# Mutations in a nanobody directed at Bacteroides serine acetyltransferase

The nanobody covered a surface of strands and loops on serine acetyltransferase from Bacteroides, where isoleucine and valine side chains lay among asparagines and lysines. All structures and outcomes described here were in silico predictions, and none was measured.

Target sequence: MNIGHDIQMEHAFNTFLNAKSIGDHFRCFHNVTLGQKNGKTPTIGNNVVVSCGASILGDCIIGDNVIIGAGCVVVKSVPANSTIIGNPAVIVKKEGIKTYELL

Starting nanobody: DVQLVESGGGLVQAGGSLGLSCAASGTTSGFLFMGWYRQAPGKQREMVATSNLNGNTYYADSAKGRFTISRDNAKNTVYLQMNSLKPEDTAVYYCNYDRESSSGRLLDYWGQGTQVTVSS

Backbone model:
């Protein structure tokens, strides 16, 4: 697993980071899982925040500057500069613009 | 809940500068975005600048290079510094805060707005 600079794990109890790569300035909280699905692991961009209880699983690409909301389960690629909340996951912001897009 | 109050609006000559602020009262935990929108007469409300949880900022093309968003988390306050103002910047400016609810929904809050008028 390739890991960038300036990684911040805030109260990272019960947190598992199994990714192909993680970019710079990654920030996560407790009960976060980056993990395998179908033998594949995710690729995490730069400046990504993963809120508590969220999971990112499988061969998906998380773009730069993505924010993953609490308890979110992400199994599909997420465009850069997006904010995702909920389960099922919904894009609620893209490049600062309010939106509503099922992932 | 959260109450937002804008201040700093007013009348300014073209080429001038103006600083807006927006103070939030109540809970500030869990907010994802703080930002500024504006609405000119007869036009739709548009995004001007936003600041998100990971420190990224986004600007409308019309604001890039002239406007700067910043935030003071200790004061629960977001700012918009507007330089090189043009008559086209005349609008009511609204602050907007978004937060994630405990049920995983996005809750947004809007201020009442502050008038900015740029004379030629």
């Amino acid at each position: 697993m390739n890991i960038g600079h300036d990684i911040q794990m805030e109260h990272a109890f019960n947190t598992f980071l199994n990714a192909k790569s993680i970019g710079d300035h990654f920030r996560c909280f407790h009960n976060v899982t980056l993990g395998q699905k179908n033998g594949k692991t995710p690729t995490i961009g730069n400046n990504v925040v993963v809120s508590c209880g969220a999971s990112i699983l499988g061969d998906c690409i998380i773009g730069d500057n993505v924010i993953i909301g609490a308890g979110c389960v992400v199994v599909k690629s997420v465009p850069a500069n997006s904010t995702i909340i909920g389960n099922p996951a919904v894009i609620v912001k893209k490049e600062g613009i309010k939106t509503y897009e099922l992932l | 809940d959260v109450q937002l109050v804008e201040s700093g609006g007013g009348l300014v000559q073209a080429g001038g500068s103006l600083g807006l602020s927006c103070a939030a009262s109540g809970t500030t935990s869990g907010f994802l975005f703080m930002g500024w929108y504006r609405q000119a007469p007869g036009k739709q409300r548009e995004m001007v600048a936003t600041s998100n949880l990971n420190g990224n900022t986004y600007y409308a093309d019309s604001a890039k290079g002239r406007f700067t968003i910043s935030r003071d988390n200790a004061k629960n306050t977001v700012y918009l510094q507007m330089n090189s103002l043009k008559p086209e910047d005349t609008a009511v400016y609204y602050c907007n805060y978004d937060r994630e609810s405990s049920s995983g929904r996005l809750l947004d809050y809007w201020g009442q707005g502050t008038q900015v008028t740029v004379s030629s």

Numbering runs sequentially along each chain, without an antibody scheme. Each candidate was made from the current lead, initially the starting nanobody, and all mutations were in the binder.

## Candidate 1: F33L/Y58L/N96L

Phe33 (CDR1) lay against target Lys93, and Asn96 (CDR3) hydrogen-bonded to target Lys98. Tyr58 (CDR2) hydrogen-bonded to target Asn81 and covered Glu95 and Gly96. Changing all three to leucine was predicted to destabilize the complex greatly. No reliable pose emerged, possibly because both rings and polar groups were lost.

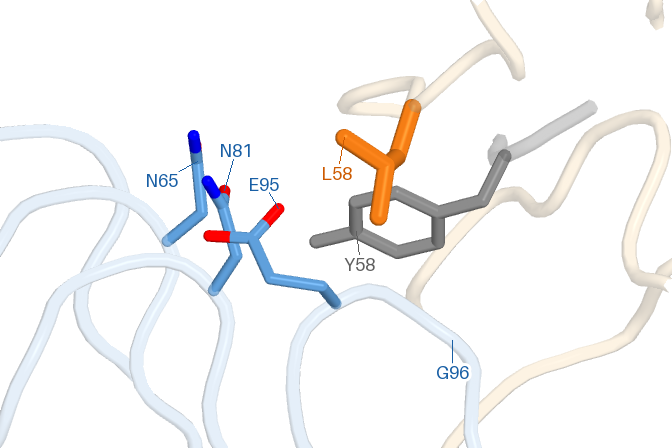
Y58L is shown with the old side chain gray, the new one orange, and target Asn65, Asn81, Glu95 and Gly96 blue. These views use one predicted model apiece and draw its polar contacts as dashes; a bond that most other predictions lack is treated as absent in the text.

## Candidate 2: F33P/N52D/G104Y

Phe33 contacted target Lys93, Asn52 (CDR2) rested on target Ile67, and Gly104 (CDR3) grazed target Ile85 and Gly86. This candidate was expected to be a far weaker binder. Its placement was uncertain; proline may have strained the backbone, or aspartate may have put charge against a nonpolar surface.

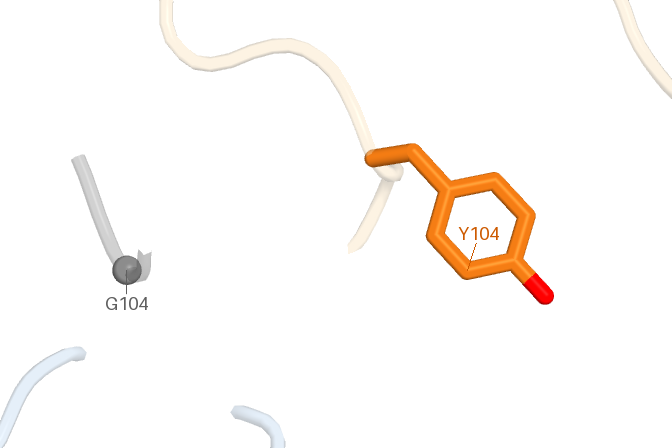
G104Y is shown with the variant laid onto the earlier pose.

## Candidate 3: L32F/Y58I/L106D

Leu32 (CDR1) brushed target Thr83 and Ile85, Tyr58 covered target Asn81, Glu95 and Gly96, and Leu106 (CDR3) met target Val92. Together the mutations were expected to hurt badly. No dependable pose remained, perhaps reflecting the missing tyrosine or the new charge beside valine.

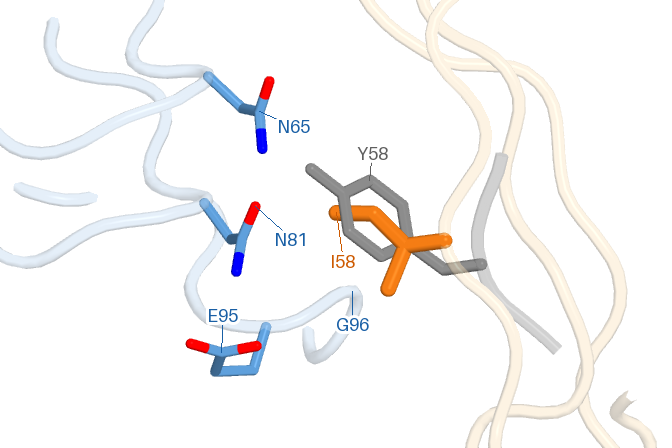
Y58I is shown with target Asn65, Asn81, Glu95 and Gly96.

## Candidate 4: N52Y

Asn52 sat against target Ile67. Tyrosine here was predicted to destabilize the complex severely. The nanobody could no longer be placed confidently, suggesting too little room for a large ring.

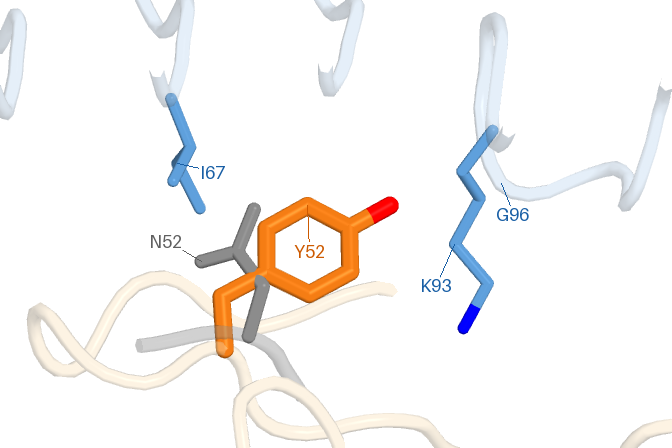
N52Y is shown with target Ile67, Lys93 and Gly96.

## Candidate 5: S103G

Ser103 (CDR3) had no persistent contact with the target. Glycine was expected to help, and this candidate became the current lead.

Gly103 made no lasting contact either, but binder Leu53 now reached target Val49 and Ile67, and binder Leu106 reached target Lys93. Target Lys98 lost its bonds to binder Asn96 and Asp98, and binder Asn54 stopped packing against target Asn47. Glycine's flexibility may have let the nanobody settle closer to the nonpolar surface.

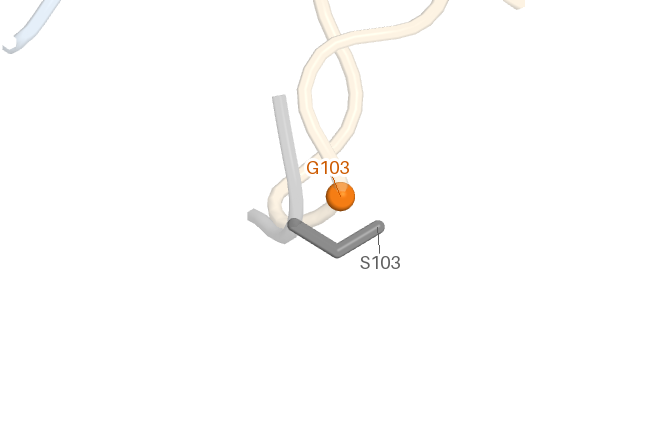
S103G is shown in close-up.

## Candidate 6: R105G

Arg105 (CDR3) only skimmed target Ile85. The glycine variant was expected to be a much weaker binder. That marginal contact persisted while binder Leu53 left target Ile67, changes too small to explain the result.

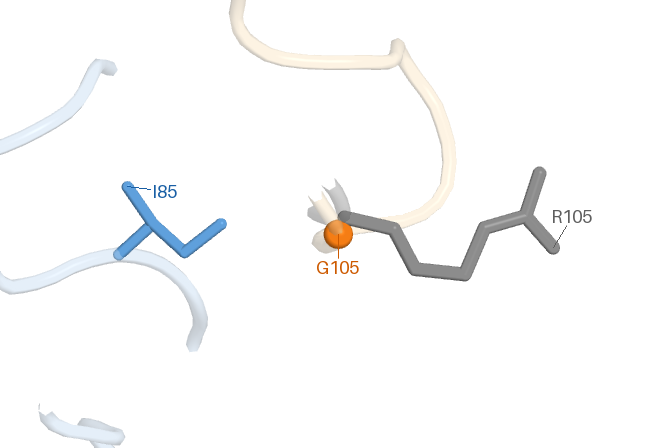
R105G is shown with target Ile85.

## Candidate 7: Y58F/D98N/R105K

Tyr58 hydrogen-bonded to target Asn81, Asp98 (CDR3) formed a salt bridge with target Lys93, and Arg105 grazed target Ile85. The combination was expected to hurt. Phe58 kept the ring's packing without the hydrogen bond, Asn98 offered Lys93 only a neutral hydrogen bond, and Lys105 stayed peripheral. Binder Leu53 also left target Val49 and Ile67. Weakened polar pairing was a plausible cause.

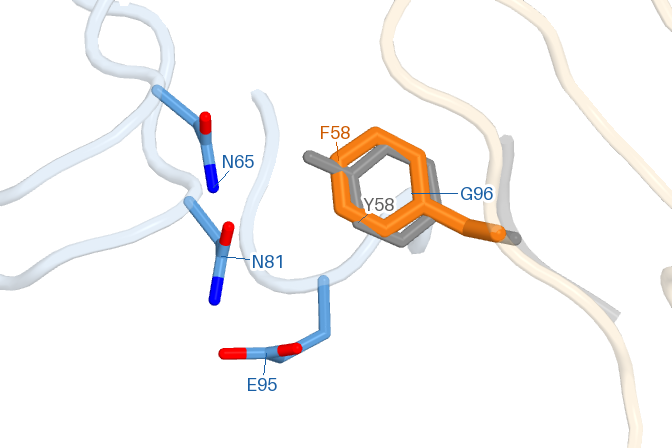
Y58F is shown with target Asn65, Asn81, Glu95 and Gly96.

## Candidate 8: N54L/E100I/L106D

Asn54 (CDR2) and Glu100 (CDR3) hydrogen-bonded to the target backbone at Asn47 and Ala70, respectively, while Leu106 lay across target Ile85, Val92 and Lys93. A large destabilization was predicted, with no trustworthy pose. Nonpolar side chains could not supply those bonds, and aspartate probably suited the leucine's site poorly.

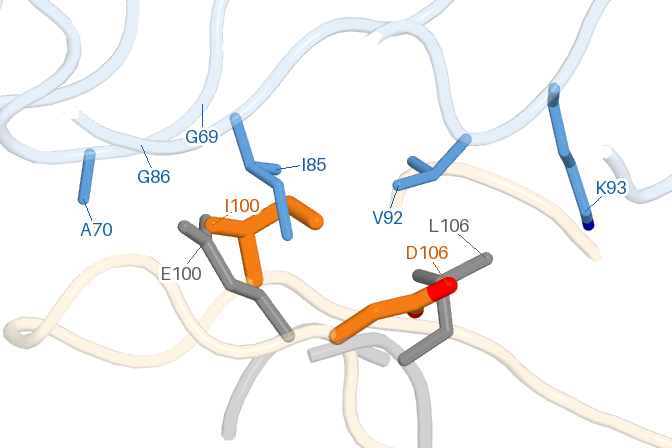
E100I/L106D is shown with target Gly69, Ala70, Ile85, Val92 and Lys93.

## Candidate 9: N56R

Asn56 (CDR2) touched and hydrogen-bonded to target Asn65. Arginine was expected to hurt considerably. It kept the contact without the bond. Binder Asn54 and Asn96 gained interactions, but framework Met47 left target Ile97, and binder Leu53 left target Val49 and Ile67. In this background, the longer side chain may have disturbed nonpolar packing.

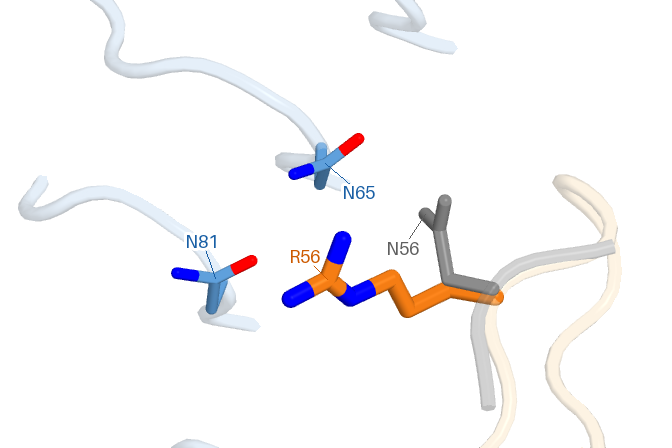
N56R is shown with target Asn65 and Asn81.

## Candidate 10: F33Y/L53I/R105G

Phe33 leaned on target Lys93, Leu53 (CDR2) contacted target Val49 and Ile67, and Arg105 brushed target Ile85. This candidate was expected to be a stronger binder and became the current lead, retaining S103G.

Tyr33 kept the lysine contact and added packing and a hydrogen bond with target Thr83. Ile53 only grazed target Arg27 and Ile67, binder Thr50 gained target Gly96, and binder Asn56 lost its hydrogen bond. The new hydroxyl may have contributed, but its effect was not isolated. Since R105G alone had been unfavorable, its effect apparently depended on the accompanying mutations.

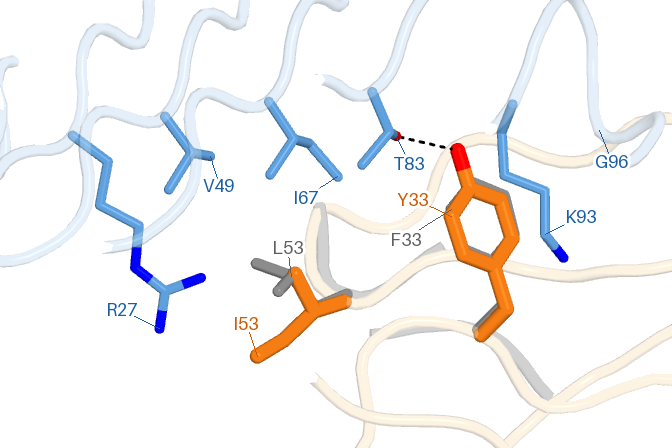
F33Y/L53I is shown with target Arg27, Val49, Ile67, Thr83 and Lys93.

## Candidate 11: Y33Q

Tyr33 engaged target Thr83 and Lys93. Glutamine was predicted to destabilize the complex markedly. It retained only the lysine contact, and packing elsewhere against target Val92, Gly96 and Ile97 disappeared. The ring may therefore have supported the surrounding interface.

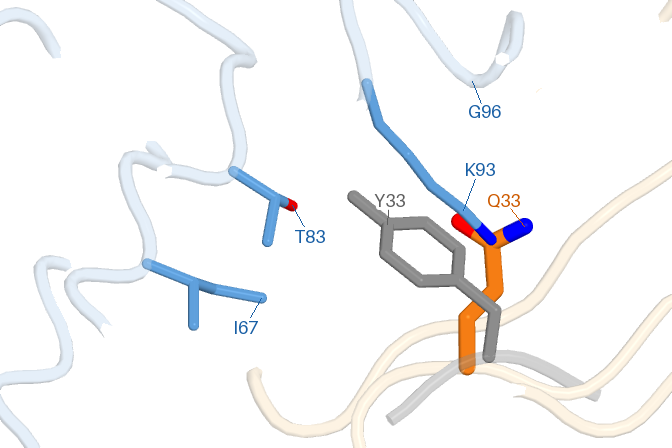
Y33Q is shown with target Ile67, Thr83, Lys93 and Gly96.

## Candidate 12: Y33I/N52V/G105S

Tyr33 spanned target Thr83 and Lys93, Asn52 met target Ile67, and Gly105 skimmed target Ile85. A far weaker binder was expected. No reliable pose was found; the beta-branched isoleucine and valine may have fitted poorly.

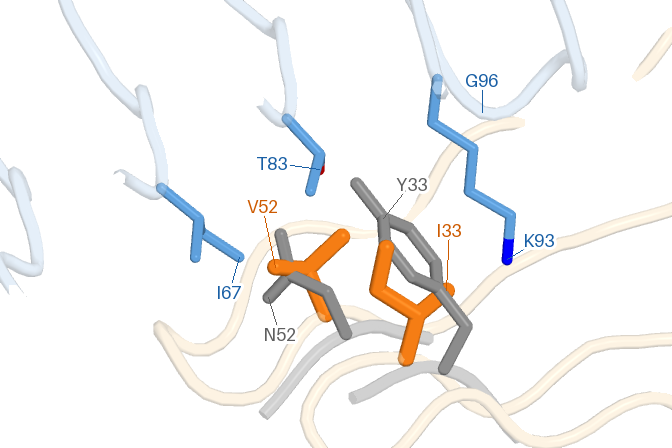
Y33I/N52V is shown with target Ile67, Thr83, Lys93 and Gly96.

## Candidate 13: Y33F/N56R/G105R

Tyr33 hydrogen-bonded to target Thr83, Asn56 rested on target Asn65, and Gly105 brushed target Ile85. Predicted binding was essentially unchanged, so the current lead was kept.

Phe33 lacked the hydrogen bond but contacted target Ile67, Thr83 and Lys93, and binder Asn54 switched its backbone partner from target Asn47 to His25. Arg56 may have cost less here because position 56 had no hydrogen bond left to lose, although the mutations could also have offset one another.

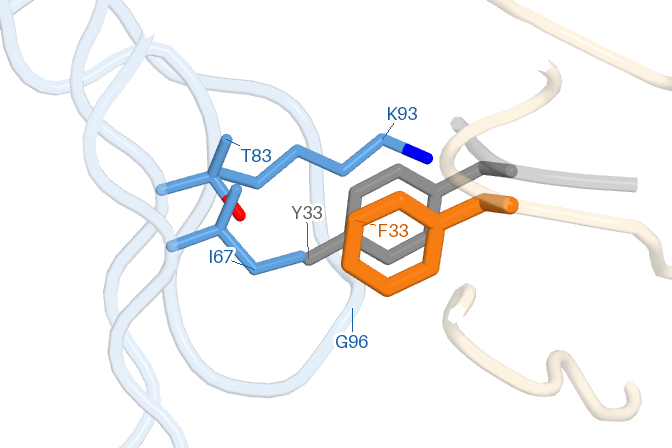
Y33F is shown with target Ile67, Thr83, Lys93 and Gly96.

## Candidate 14: Y33N/L106V/D108G

Tyr33 and Leu106 both touched target Lys93 and nearby strand residues, while Asp108 (CDR3) formed a salt bridge with target Lys98. These mutations were expected to hurt severely. The pose changed, placing Asn33 at target Glu101 and Val106 at target Ser77 and Pro79, with Gly108 unengaged. Too little of the original interface may have survived to hold the nanobody in place.

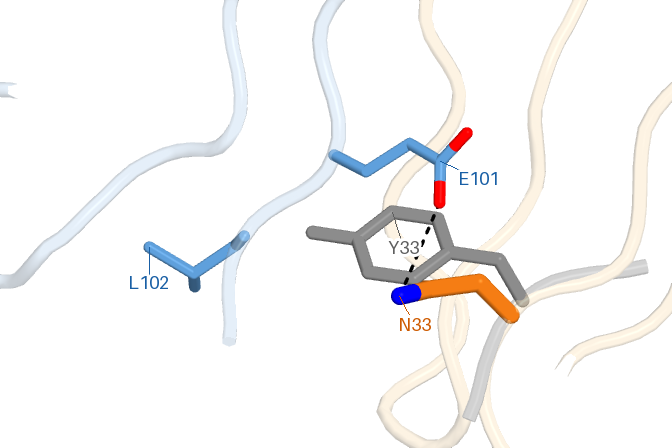
Y33N is shown with target Glu101 and Leu102, with the old binder laid onto the new pose.

## Candidate 15: E100S

Glu100 lay against target Gly69 and Ile85 and hydrogen-bonded to the backbone of target Ala70. With serine, the nanobody was expected to be a much weaker binder. Ser100 kept the bond and the Gly69 contact but lost Ile85. Binder Leu106 also left target Lys93, though CDR1 and CDR2 gained some packing. Glutamate's length or charge therefore seemed to matter beyond its hydrogen bond.

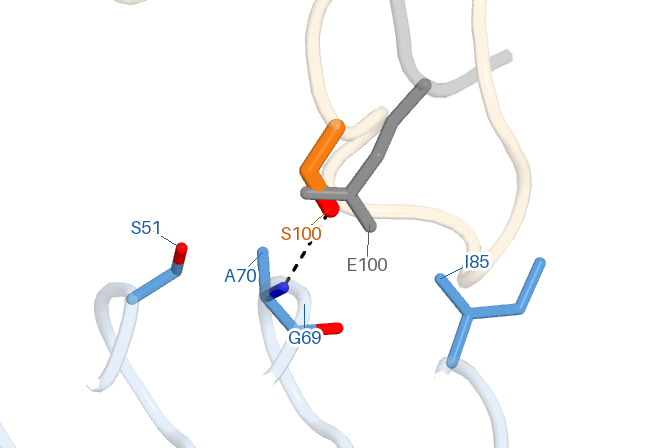
E100S is shown with target Ser51, Gly69, Ala70 and Ile85.

## Candidate 16: Y33W/N54F/D98E

Tyr33 bonded to target Thr83, Asn54 to the backbone of target Asn47, and Asp98 to target Lys93. Enlarging all three was predicted to destabilize the complex greatly. The pose was unresolved, and crowding was a possible cause.

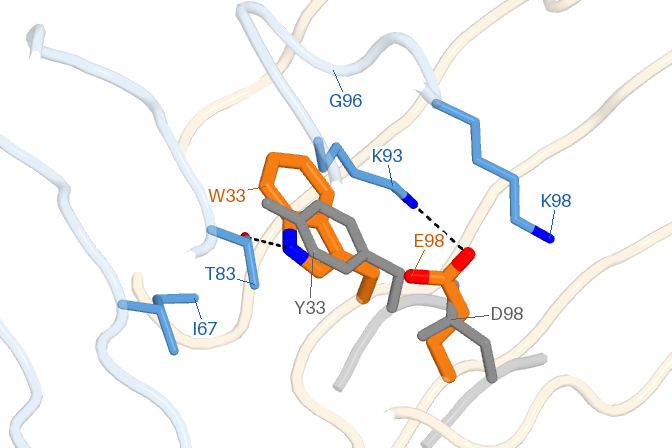
Y33W/D98E is shown with target Ile67, Thr83, Lys93, Gly96 and Lys98.

## Candidate 17: Y58N/E100F/D108E

Tyr58 covered target Asn81, Glu95 and Gly96, Glu100 bonded to target Ala70, and Asp108 paired with target Lys98. The set was expected to hurt badly and gave no dependable pose. Ring loss at 58, added bulk at 100 or a longer acid at 108 could each have contributed.

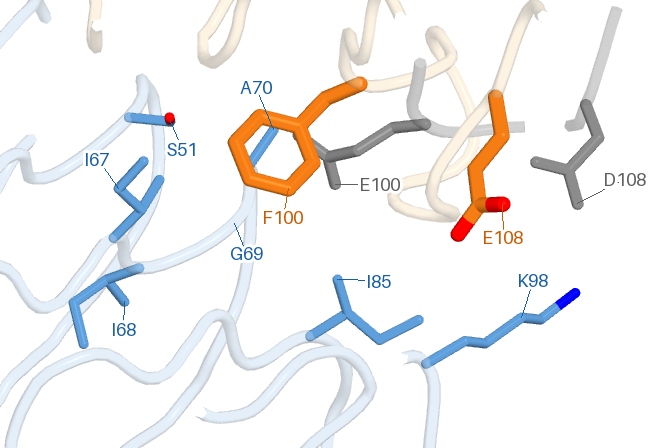
E100F/D108E is shown with target Ser51, Gly69, Ala70, Ile85 and Lys98.

## Candidate 18: Y58T

Tyr58 hydrogen-bonded to target Asn81 and lay over target Glu95 and Gly96. Threonine was predicted to destabilize the complex sharply, leaving its arrangement uncertain. A hydroxyl on a short side chain apparently could not replace tyrosine's reach and flat surface.

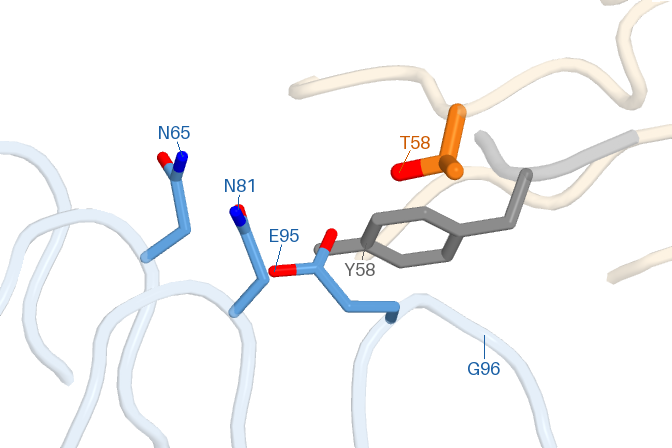
Y58T is shown with target Asn65, Asn81, Glu95 and Gly96.

## Final design: F33Y/L53I/S103G/R105G

Candidate 10 was the best overall. It was expected to be a far stronger binder than the starting nanobody, and its interface was modelled with moderate confidence.

Final sequence: DVQLVESGGGLVQAGGSLGLSCAASGTTSGFLYMGWYRQAPGKQREMVATSNINGNTYYADSAKGRFTISRDNAKNTVYLQMNSLKPEDTAVYYCNYDRESSGGGLLDYWGQGTQVTVSS

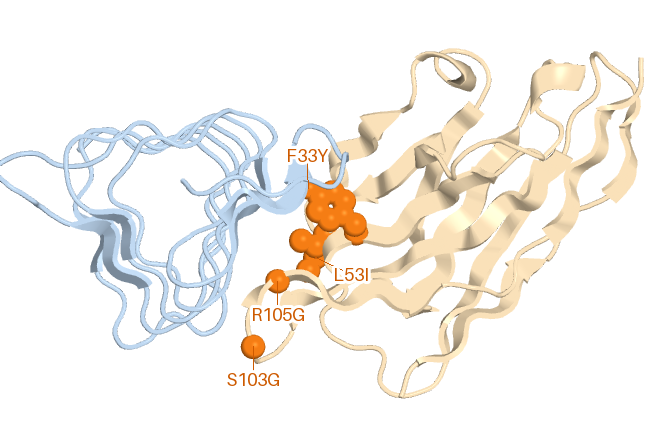
The final complex is shown with the target pale blue, the binder pale orange and the side chains that differ from the start as orange spheres.

The predictions favored tyrosine or phenylalanine at binder position 33, against target Thr83 and Lys93, and tyrosine at 58, over target Asn81, Glu95 and Gly96. They also favored a compact residue at 52 beside target Ile67, glutamate at 100 reaching target Ala70 and Ile85, and glycine at 103.

Support was less direct for binder Asp98 and Asp108 opposite the target lysines, Asn54 against the target backbone, and Leu106 on the nonpolar strand surface, because these changed only in combinations. Effects at 56 and 105 appeared to depend on context. The predictions argued against removing the rings at 33 or 58, placing a large ring at 52, shortening Glu100 and, more tentatively, introducing a negative charge at 106.